# Minibinder variants against a CDGSH iron-binding domain

The target was an iron-binding zinc finger CDGSH type domain-containing protein from Actinomycetes, possibly a single domain of it.

Target sequence: MTASDRPADRRPGRTPSIVACPDGPILVRGDVTITDDTGQPIPRRRSTVALCRCGASAIKPYCDGTHKAIGFTAP

Starting 79-residue minibinder: SNIDVDAIHSMIVKLVDKLEPDPEIKERFRNSRDKIEPVIKKLASKGMSEEEIKKKLKKTYHDDIMEILKAELKDKKNQ

The two are predicted to dock like this:
């Protein structure tokens, strides 16, 4: 199943997607601006960004691998 | 036990300064002492010594940075 198969009113172009990785981060793909809680954009180095789900990343909102260190689990 | 959070944080900042190319990510790690402290305390509550915690966090942050750098190289090859 791909984004191009969906009947939607969205403009053509990049369709964002969000995937929850088991025991790990949330992956965000597509043209999405990611900000902190004051509205400041956080630079992206890749088109796919991993966001912290475990609550323990030192660089929130981004995943830094801490979920592996603390044994975080989630579906 | 009495774990020196500042020493661990200082070691992490030095590691990140050497490996991480993104100045915003470097700065976030420099300011991360209070964010790392609960992780350190959680690992200590599982019975880890200060030396074991240092080794685990060093490996954790090192491996994450290296995964990102590896992915960036792969993306450049595919362009």
């Amino acid at each position: 199943m791909t984004a191009s198969d969906r009947p939607a009113d969205r403009r053509p172009g990049r369709t964002p997607s969000i995937v929850a990785c088991p025991d790990g981060p949330i992956l965000v793909r597509g043209d999405v601006t990611i900000t902190d809680d004051t509205g400041q954009p956080i630079p992206r180095r890749r088109s796919t960004v991993a966001l912290c789900r475990c609550g323990a990343s030192a660089i929130k909102p981004y995943c830094d691998g801490t979920h592996k260190a603390i044994g975080f689990t989630a579906p | 036990s009495n774990i020196d959070v500042d020493a661990i944080h200082s070691m992490i900042v030095k590691l990140v300064d050497k490996l991480e190319p993104d100045p915003e990510i470097k700065e976030r790690f420099r300011n991360s002492r209070d964010k790392i402290e609960p992780v350190i305390k959680k690992l200590a509550s599982k019975g880890m010594s200060e030396e074991e915690i240092k080794k685990k966090l060093k490996k954790t942050y090192h491996d994450d940075i290296m995964e990102i750098l590896k992915a960036e190289l792969k993306d450049k090859k595919n362009q």

The site ran from an arginine-rich target loop around R45, across the loop holding A58 to G65, to a short helix ending at I70. The binder faced it with helices 2 and 3 and the loop before helix 2. All structures and binding effects here were computed, not measured. Each mutant was made from and compared with the incumbent, the best design so far; edits always refer to binder residues.

## 1. F29Y+T60D

F29, in helix 2, lay against target A58 and I59, and T60, in helix 3, against target G65 and A69. The calculation disfavored the pair, leaving the start as incumbent. No reliable pose emerged. Added polarity beside nonpolar patches may have hurt, but neither edit was isolated.

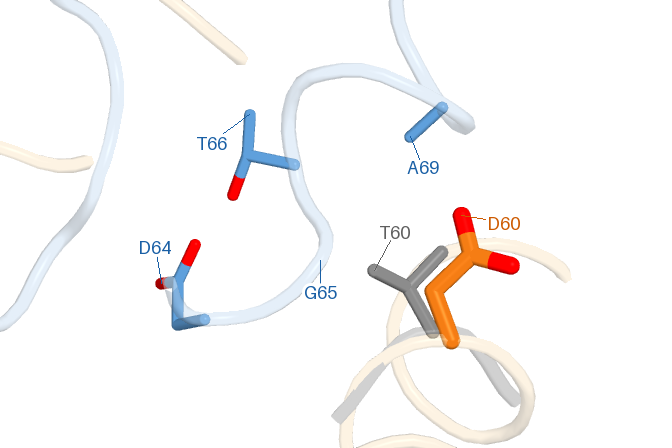
T60D overlaid on the earlier pose near target D64, G65, T66 and A69, with the old side chain gray, the new one orange and target residues blue. Only one of the repeated predictions is pictured each time, with dashes for its possible hydrogen bonds; a bond that most other predictions lack is treated as absent in the text.

## 2. K42Y+A71M

K42, in helix 2, rested on target I70, while A71, in helix 3, only grazed target R46. Predicted affinity increased, and both edits were carried forward. Y42 stayed on I70, M71 reached target L27 and T48, and binder D75 gained a salt bridge to target R29. A ring against isoleucine and a longer side chain at 71 plausibly buried more nonpolar surface, though their contributions could not be separated.

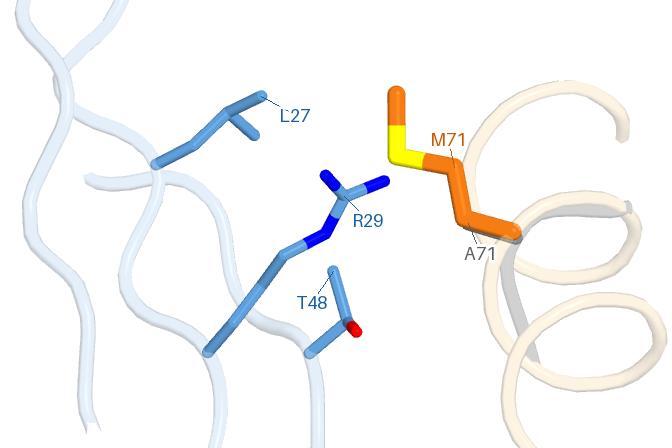
A71M with target L27, R29 and T48, the old binder overlaid on the new pose.

## 3. S32M+I68D

S32, in helix 2, touched target A58, and I68, in helix 3, touched target R46. The pair was computed to be about neutral and was not kept. M32 still met A58, while D68 hardly reached R46, so the new negative charge apparently found no salt bridge.

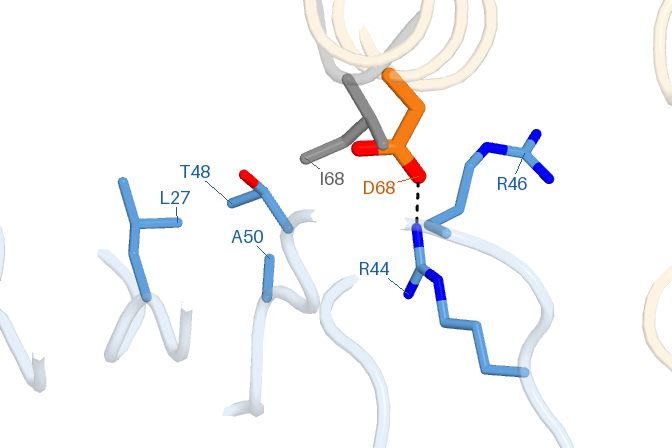
I68D with target L27, R44, R46, T48 and A50.

## 4. D22A+M71L

Binder loop residue D22 sat against target R45, and M71 against target L27 and T48. This mutant was strongly disfavored by the calculation and could not be placed with confidence. Removing an acid beside arginine, or swapping flexible methionine for shorter, branched leucine, could have been responsible.

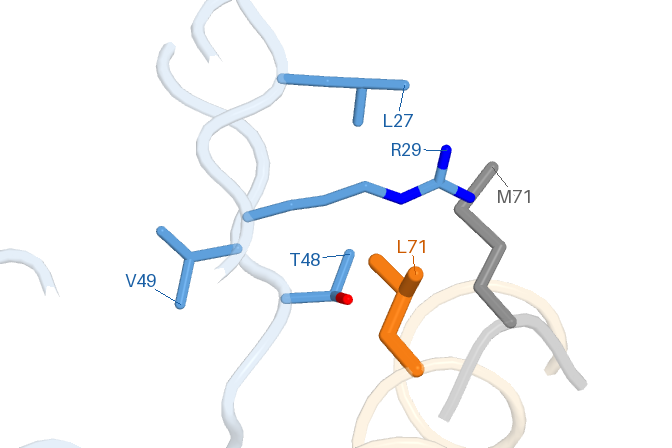
M71L overlaid on the earlier pose, with target L27, R29, T48 and V49.

## 5. E72L

E72, in helix 3, contacted target R46 and hydrogen-bonded to target S47 and the backbone of S47 and T48. The edit was predicted to destabilize the complex greatly, and no dependable pose remained. A leucine side chain cannot accept hydrogen bonds, so it probably removed a polar anchor on this positively charged loop.

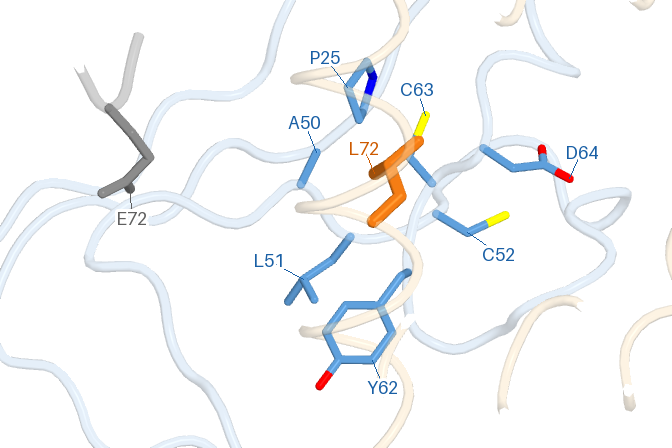
E72L overlaid on the earlier pose, with target P25, A50, L51, C52, Y62, C63 and D64.

## 6. R28Q

R28, in helix 2, lay along target I59 and Y62 and hydrogen-bonded to the backbone of target K60. Predicted affinity hardly moved, and the incumbent stayed. Q28 retained only the I59 contact, suggesting that arginine's charge and hydrogen bond were dispensable.

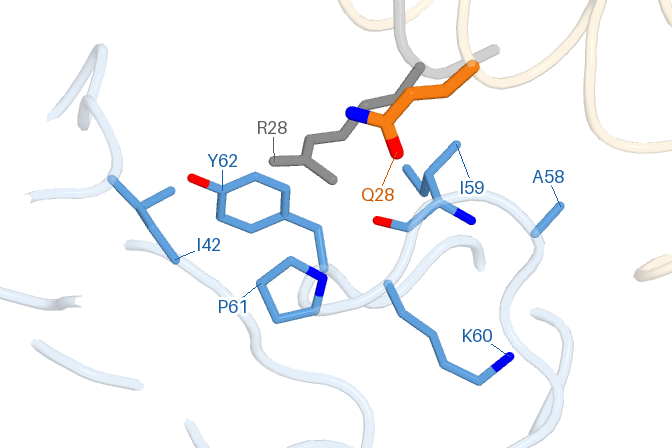
R28Q with target I42, A58, I59, K60, P61 and Y62.

## 7. K35N

K35, in helix 2, leaned on target A58. By the model, the mutant was about as likely to bind, and it was set aside. N35 kept that contact and added a hydrogen bond to the A58 backbone, which may merely have replaced one to water.

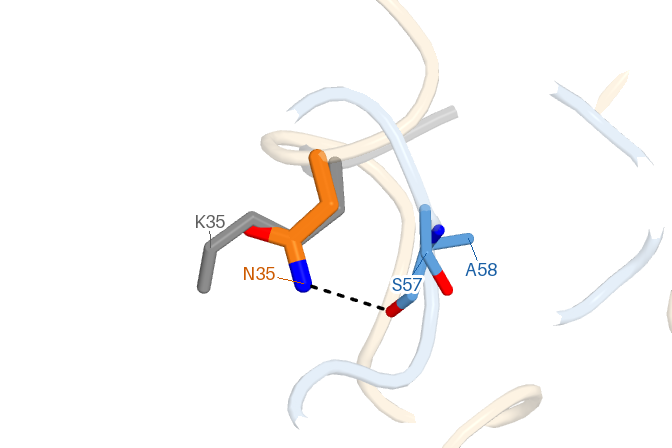
K35N with target S57 and A58.

## 8. D64F

Binder D64, in helix 3, faced the target's own D64 and G65. Predicted affinity increased sharply, and this mutant became the incumbent. F64 held both contacts and extended to target A50, C63 and H67. The edit likely relieved repulsion between two acids while covering the patch with a broad, nonpolar ring.

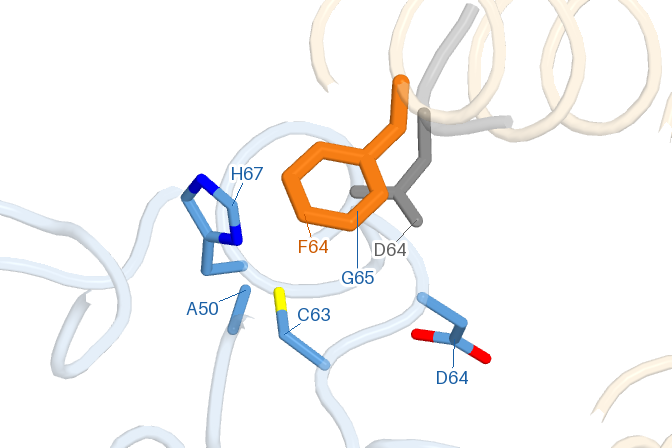
D64F with target A50, C63, D64, G65 and H67.

## 9. L43V

L43, in helix 2, just brushed target A69. The calculation showed no clear preference, so leucine stayed. V43 was equally peripheral, which probably explained the indifference.

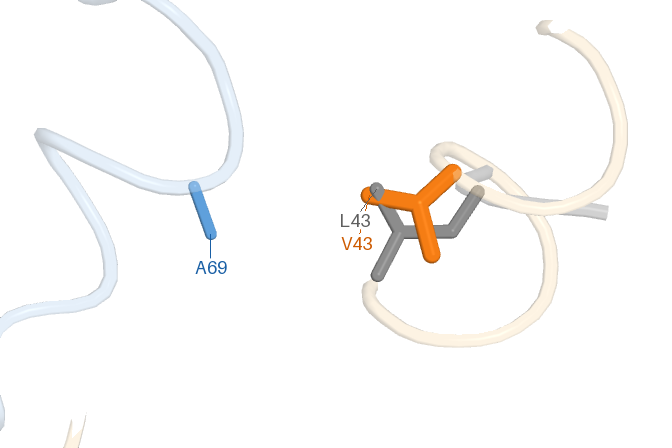
L43V with target A69.

## 10. I68F

I68 rested against target R46. The edit left the computed stability of the complex about unchanged and was not adopted. F68 added target T48, V49 and A50, but binder F64 lost target A50 and H67. The neighboring rings may have competed for one surface.

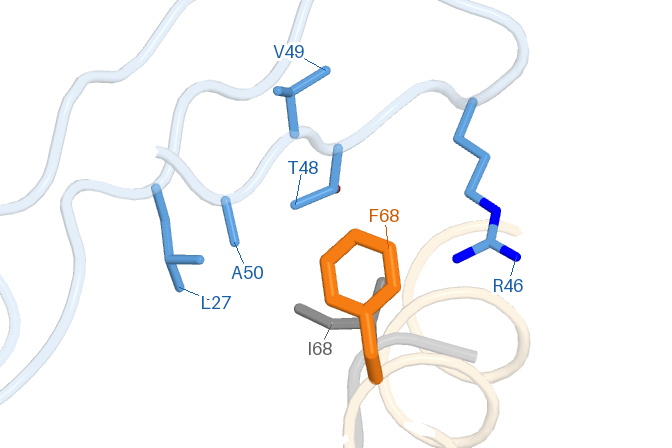
I68F with target L27, R46, T48, V49 and A50.

## 11. Y42W+F64Y

Y42 touched target I70, and F64 spanned target A50, C63, D64, G65 and H67. The pair was computed to be unfavorable and was dropped. W42 remained on I70, whereas Y64 lost A50 and H67. The added hydroxyl may have fitted poorly, although tryptophan's bulk could also have mattered.

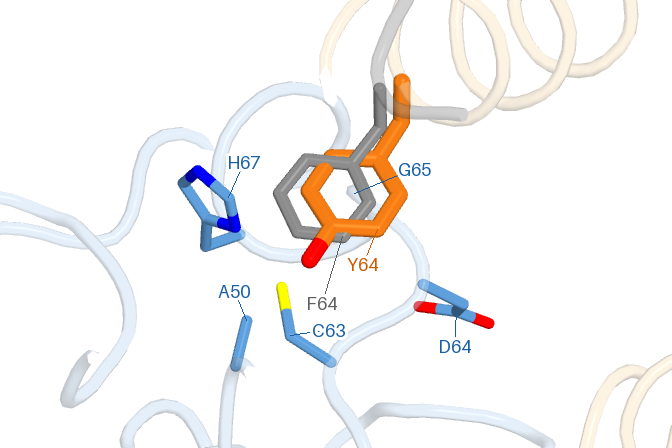
F64Y with target A50, C63, D64, G65 and H67.

## 12. T60I

In the incumbent, T60 contacted only target G65. Predicted affinity stayed level, and threonine was retained. I60 also reached target K68 and A69, but this wider nonpolar contact brought no evident benefit.

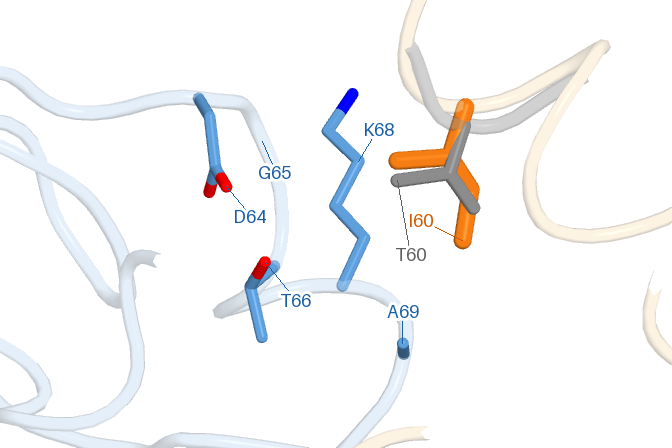
T60I with target D64, G65, T66, K68 and A69.

## 13. Y42F

Y42 lay on target I70. Removing its hydroxyl was neither favored nor disfavored by the calculation, and the incumbent stood. F42 made the same contact, suggesting that the ring was the useful part.

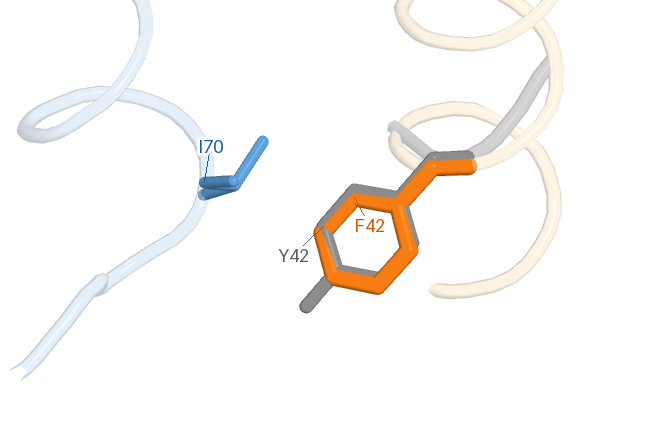
Y42F with target I70.

## 14. Y42V+T60L

Y42 met target I70, and T60 met target G65. By the model, this mutant was far less likely to bind. V42 had no stable target contact, L60 added target T66 and A69, and binder F64 lost target H67. Since isoleucine had been tolerated at 60, losing the cover on I70 seemed the likelier cause, though leucine was not tested alone.

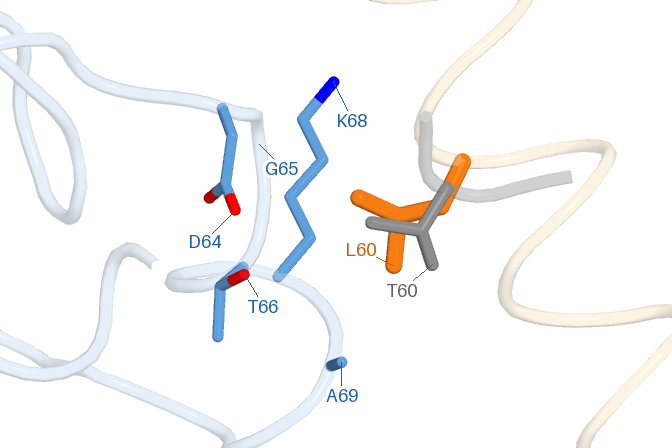
T60L with target D64, G65, T66, K68 and A69.

## 15. I36M

I36, in helix 2, bordered target A58. The edit was computed to be essentially neutral and was left out. M36 touched the same alanine, so either nonpolar side chain seemed adequate.

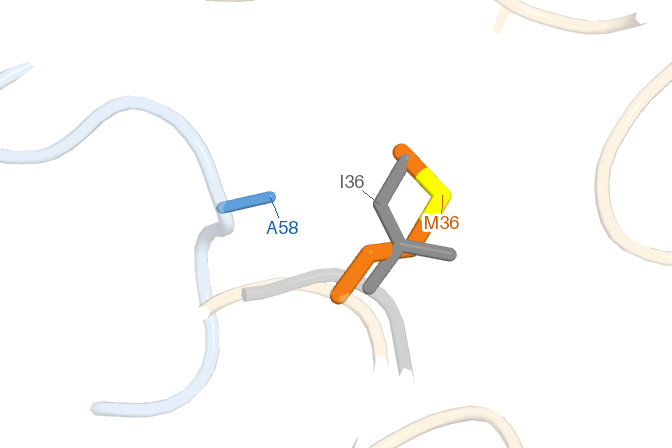
I36M with target A58.

## 16. Y61H

Y61, in helix 3, sat against target D64. There was little change in predicted affinity, and tyrosine stayed. H61 added a hydrogen bond to that residue's backbone, perhaps offset by binder E72 losing its bond to the backbone of target T48.

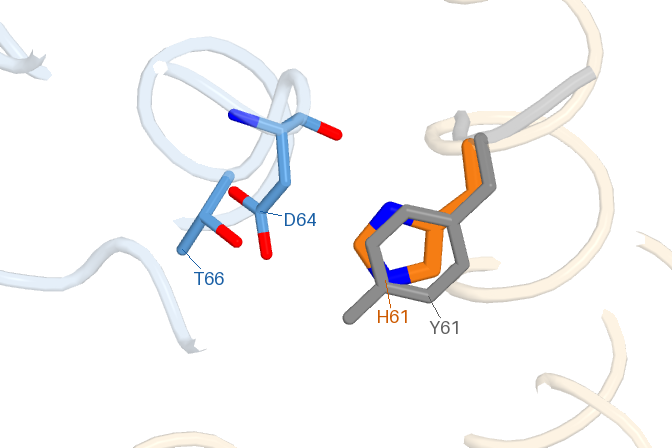
Y61H with target D64 and T66.

## 17. Y42Q+F64I

Y42 covered target I70, and F64 the patch comprising target A50, C63 to G65, and H67. The calculation heavily disfavored the pair. Q42 still reached I70, but I64 lost A50 and H67, and binder I25 left target I59. Losing one or both flat rings probably impaired packing.

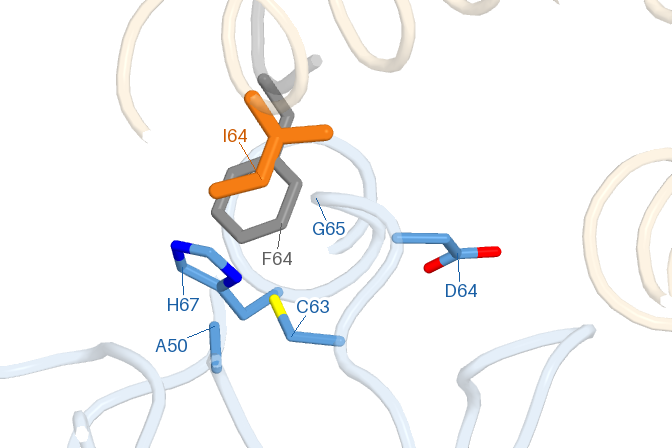
F64I with target A50, C63, D64, G65 and H67.

## 18. I68Q

I68 contacted target R46. The edit was predicted to stabilize the complex greatly and was carried forward. Q68 only skimmed target R46, T48 and A50. Elsewhere, binder D22 gained a salt bridge to target R45, and binder T60 and D75 reached target A69 and S47 respectively, while binder F29, F64 and M71 lost some contact.

These contacts did not explain so large a gain. A neutral polar group may have suited this spot, since neither phenylalanine nor aspartate (paired with S32M on an earlier incumbent) had helped.

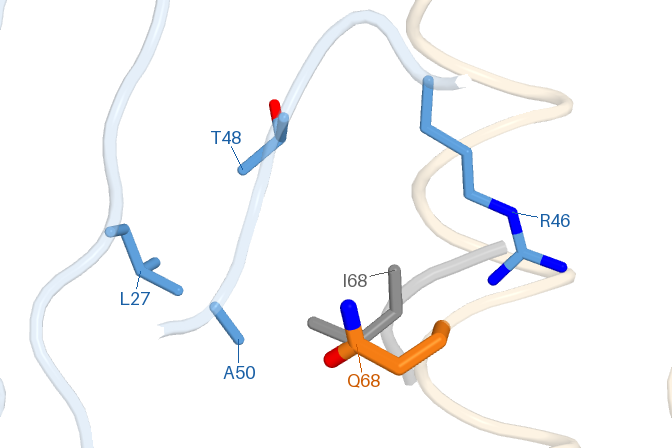
I68Q with target L27, R46, T48 and A50.

## 19. E20N+R28V

Binder loop residue E20 formed a salt bridge with target R46, and R28 engaged target I59, K60 and Y62. Predicted affinity decreased steeply, and the model found no trustworthy pose. The tolerance of R28Q pointed toward the lost salt bridge, but valine, short and poorly suited to helices, could also have been the cause.

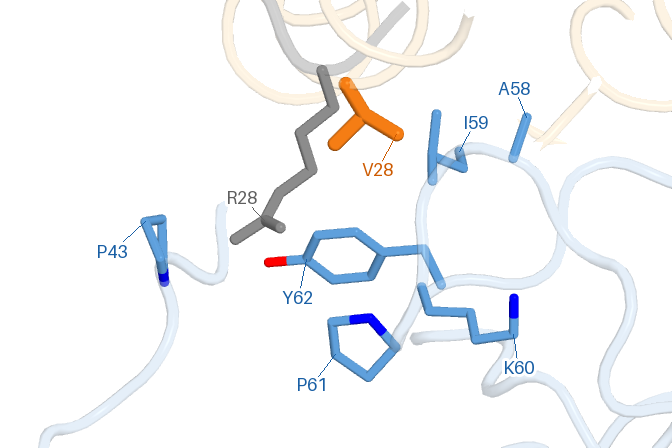
R28V overlaid on the earlier pose, with target P43, A58, I59, K60, P61 and Y62.

## The resulting design

Mutant 18 was the best overall, carrying K42Y+D64F+I68Q+A71M. The calculation strongly favored it over the start, and its interface was predicted with confidence.

Final sequence: SNIDVDAIHSMIVKLVDKLEPDPEIKERFRNSRDKIEPVIKYLASKGMSEEEIKKKLKKTYHDFIMEQLKMELKDKKNQ

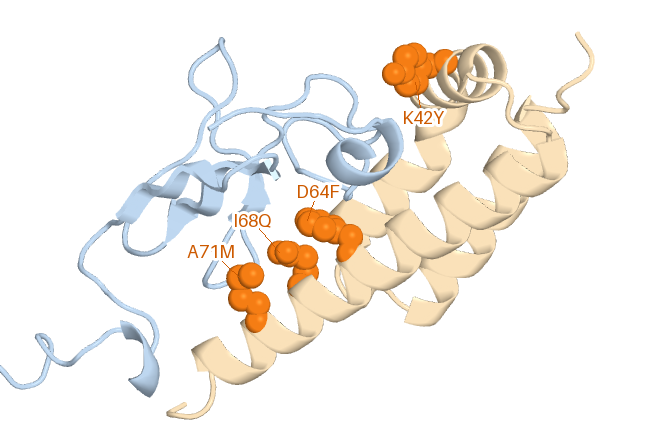
The whole final complex, with the target pale blue, the binder pale orange and side chains that differ from the start as orange spheres.

## What this target wants from a binder

The predictions most clearly favored three features of binder helix 3, each supported by a single edit: phenylalanine at 64 over target C63 to G65, glutamine at 68 near target R46, and glutamate at 72 hydrogen-bonding to the loop at target S47. An acid at 64 and leucine at 72 were the choices to avoid.

Paired edits gave less certain support for a ring at binder 42 against target I70, where tyrosine and phenylalanine were interchangeable, for methionine at 71 against target T48, and for acids at 20 and 22 facing the target's arginines. The predictions disfavored pairs that removed those acids, took the ring from 42 or replaced F64, as well as F29Y+T60D. Binder positions 28, 35, 36, 43, 60 and 61 each tolerated a substitution, but extra contacts or hydrogen bonds there did not raise predicted affinity.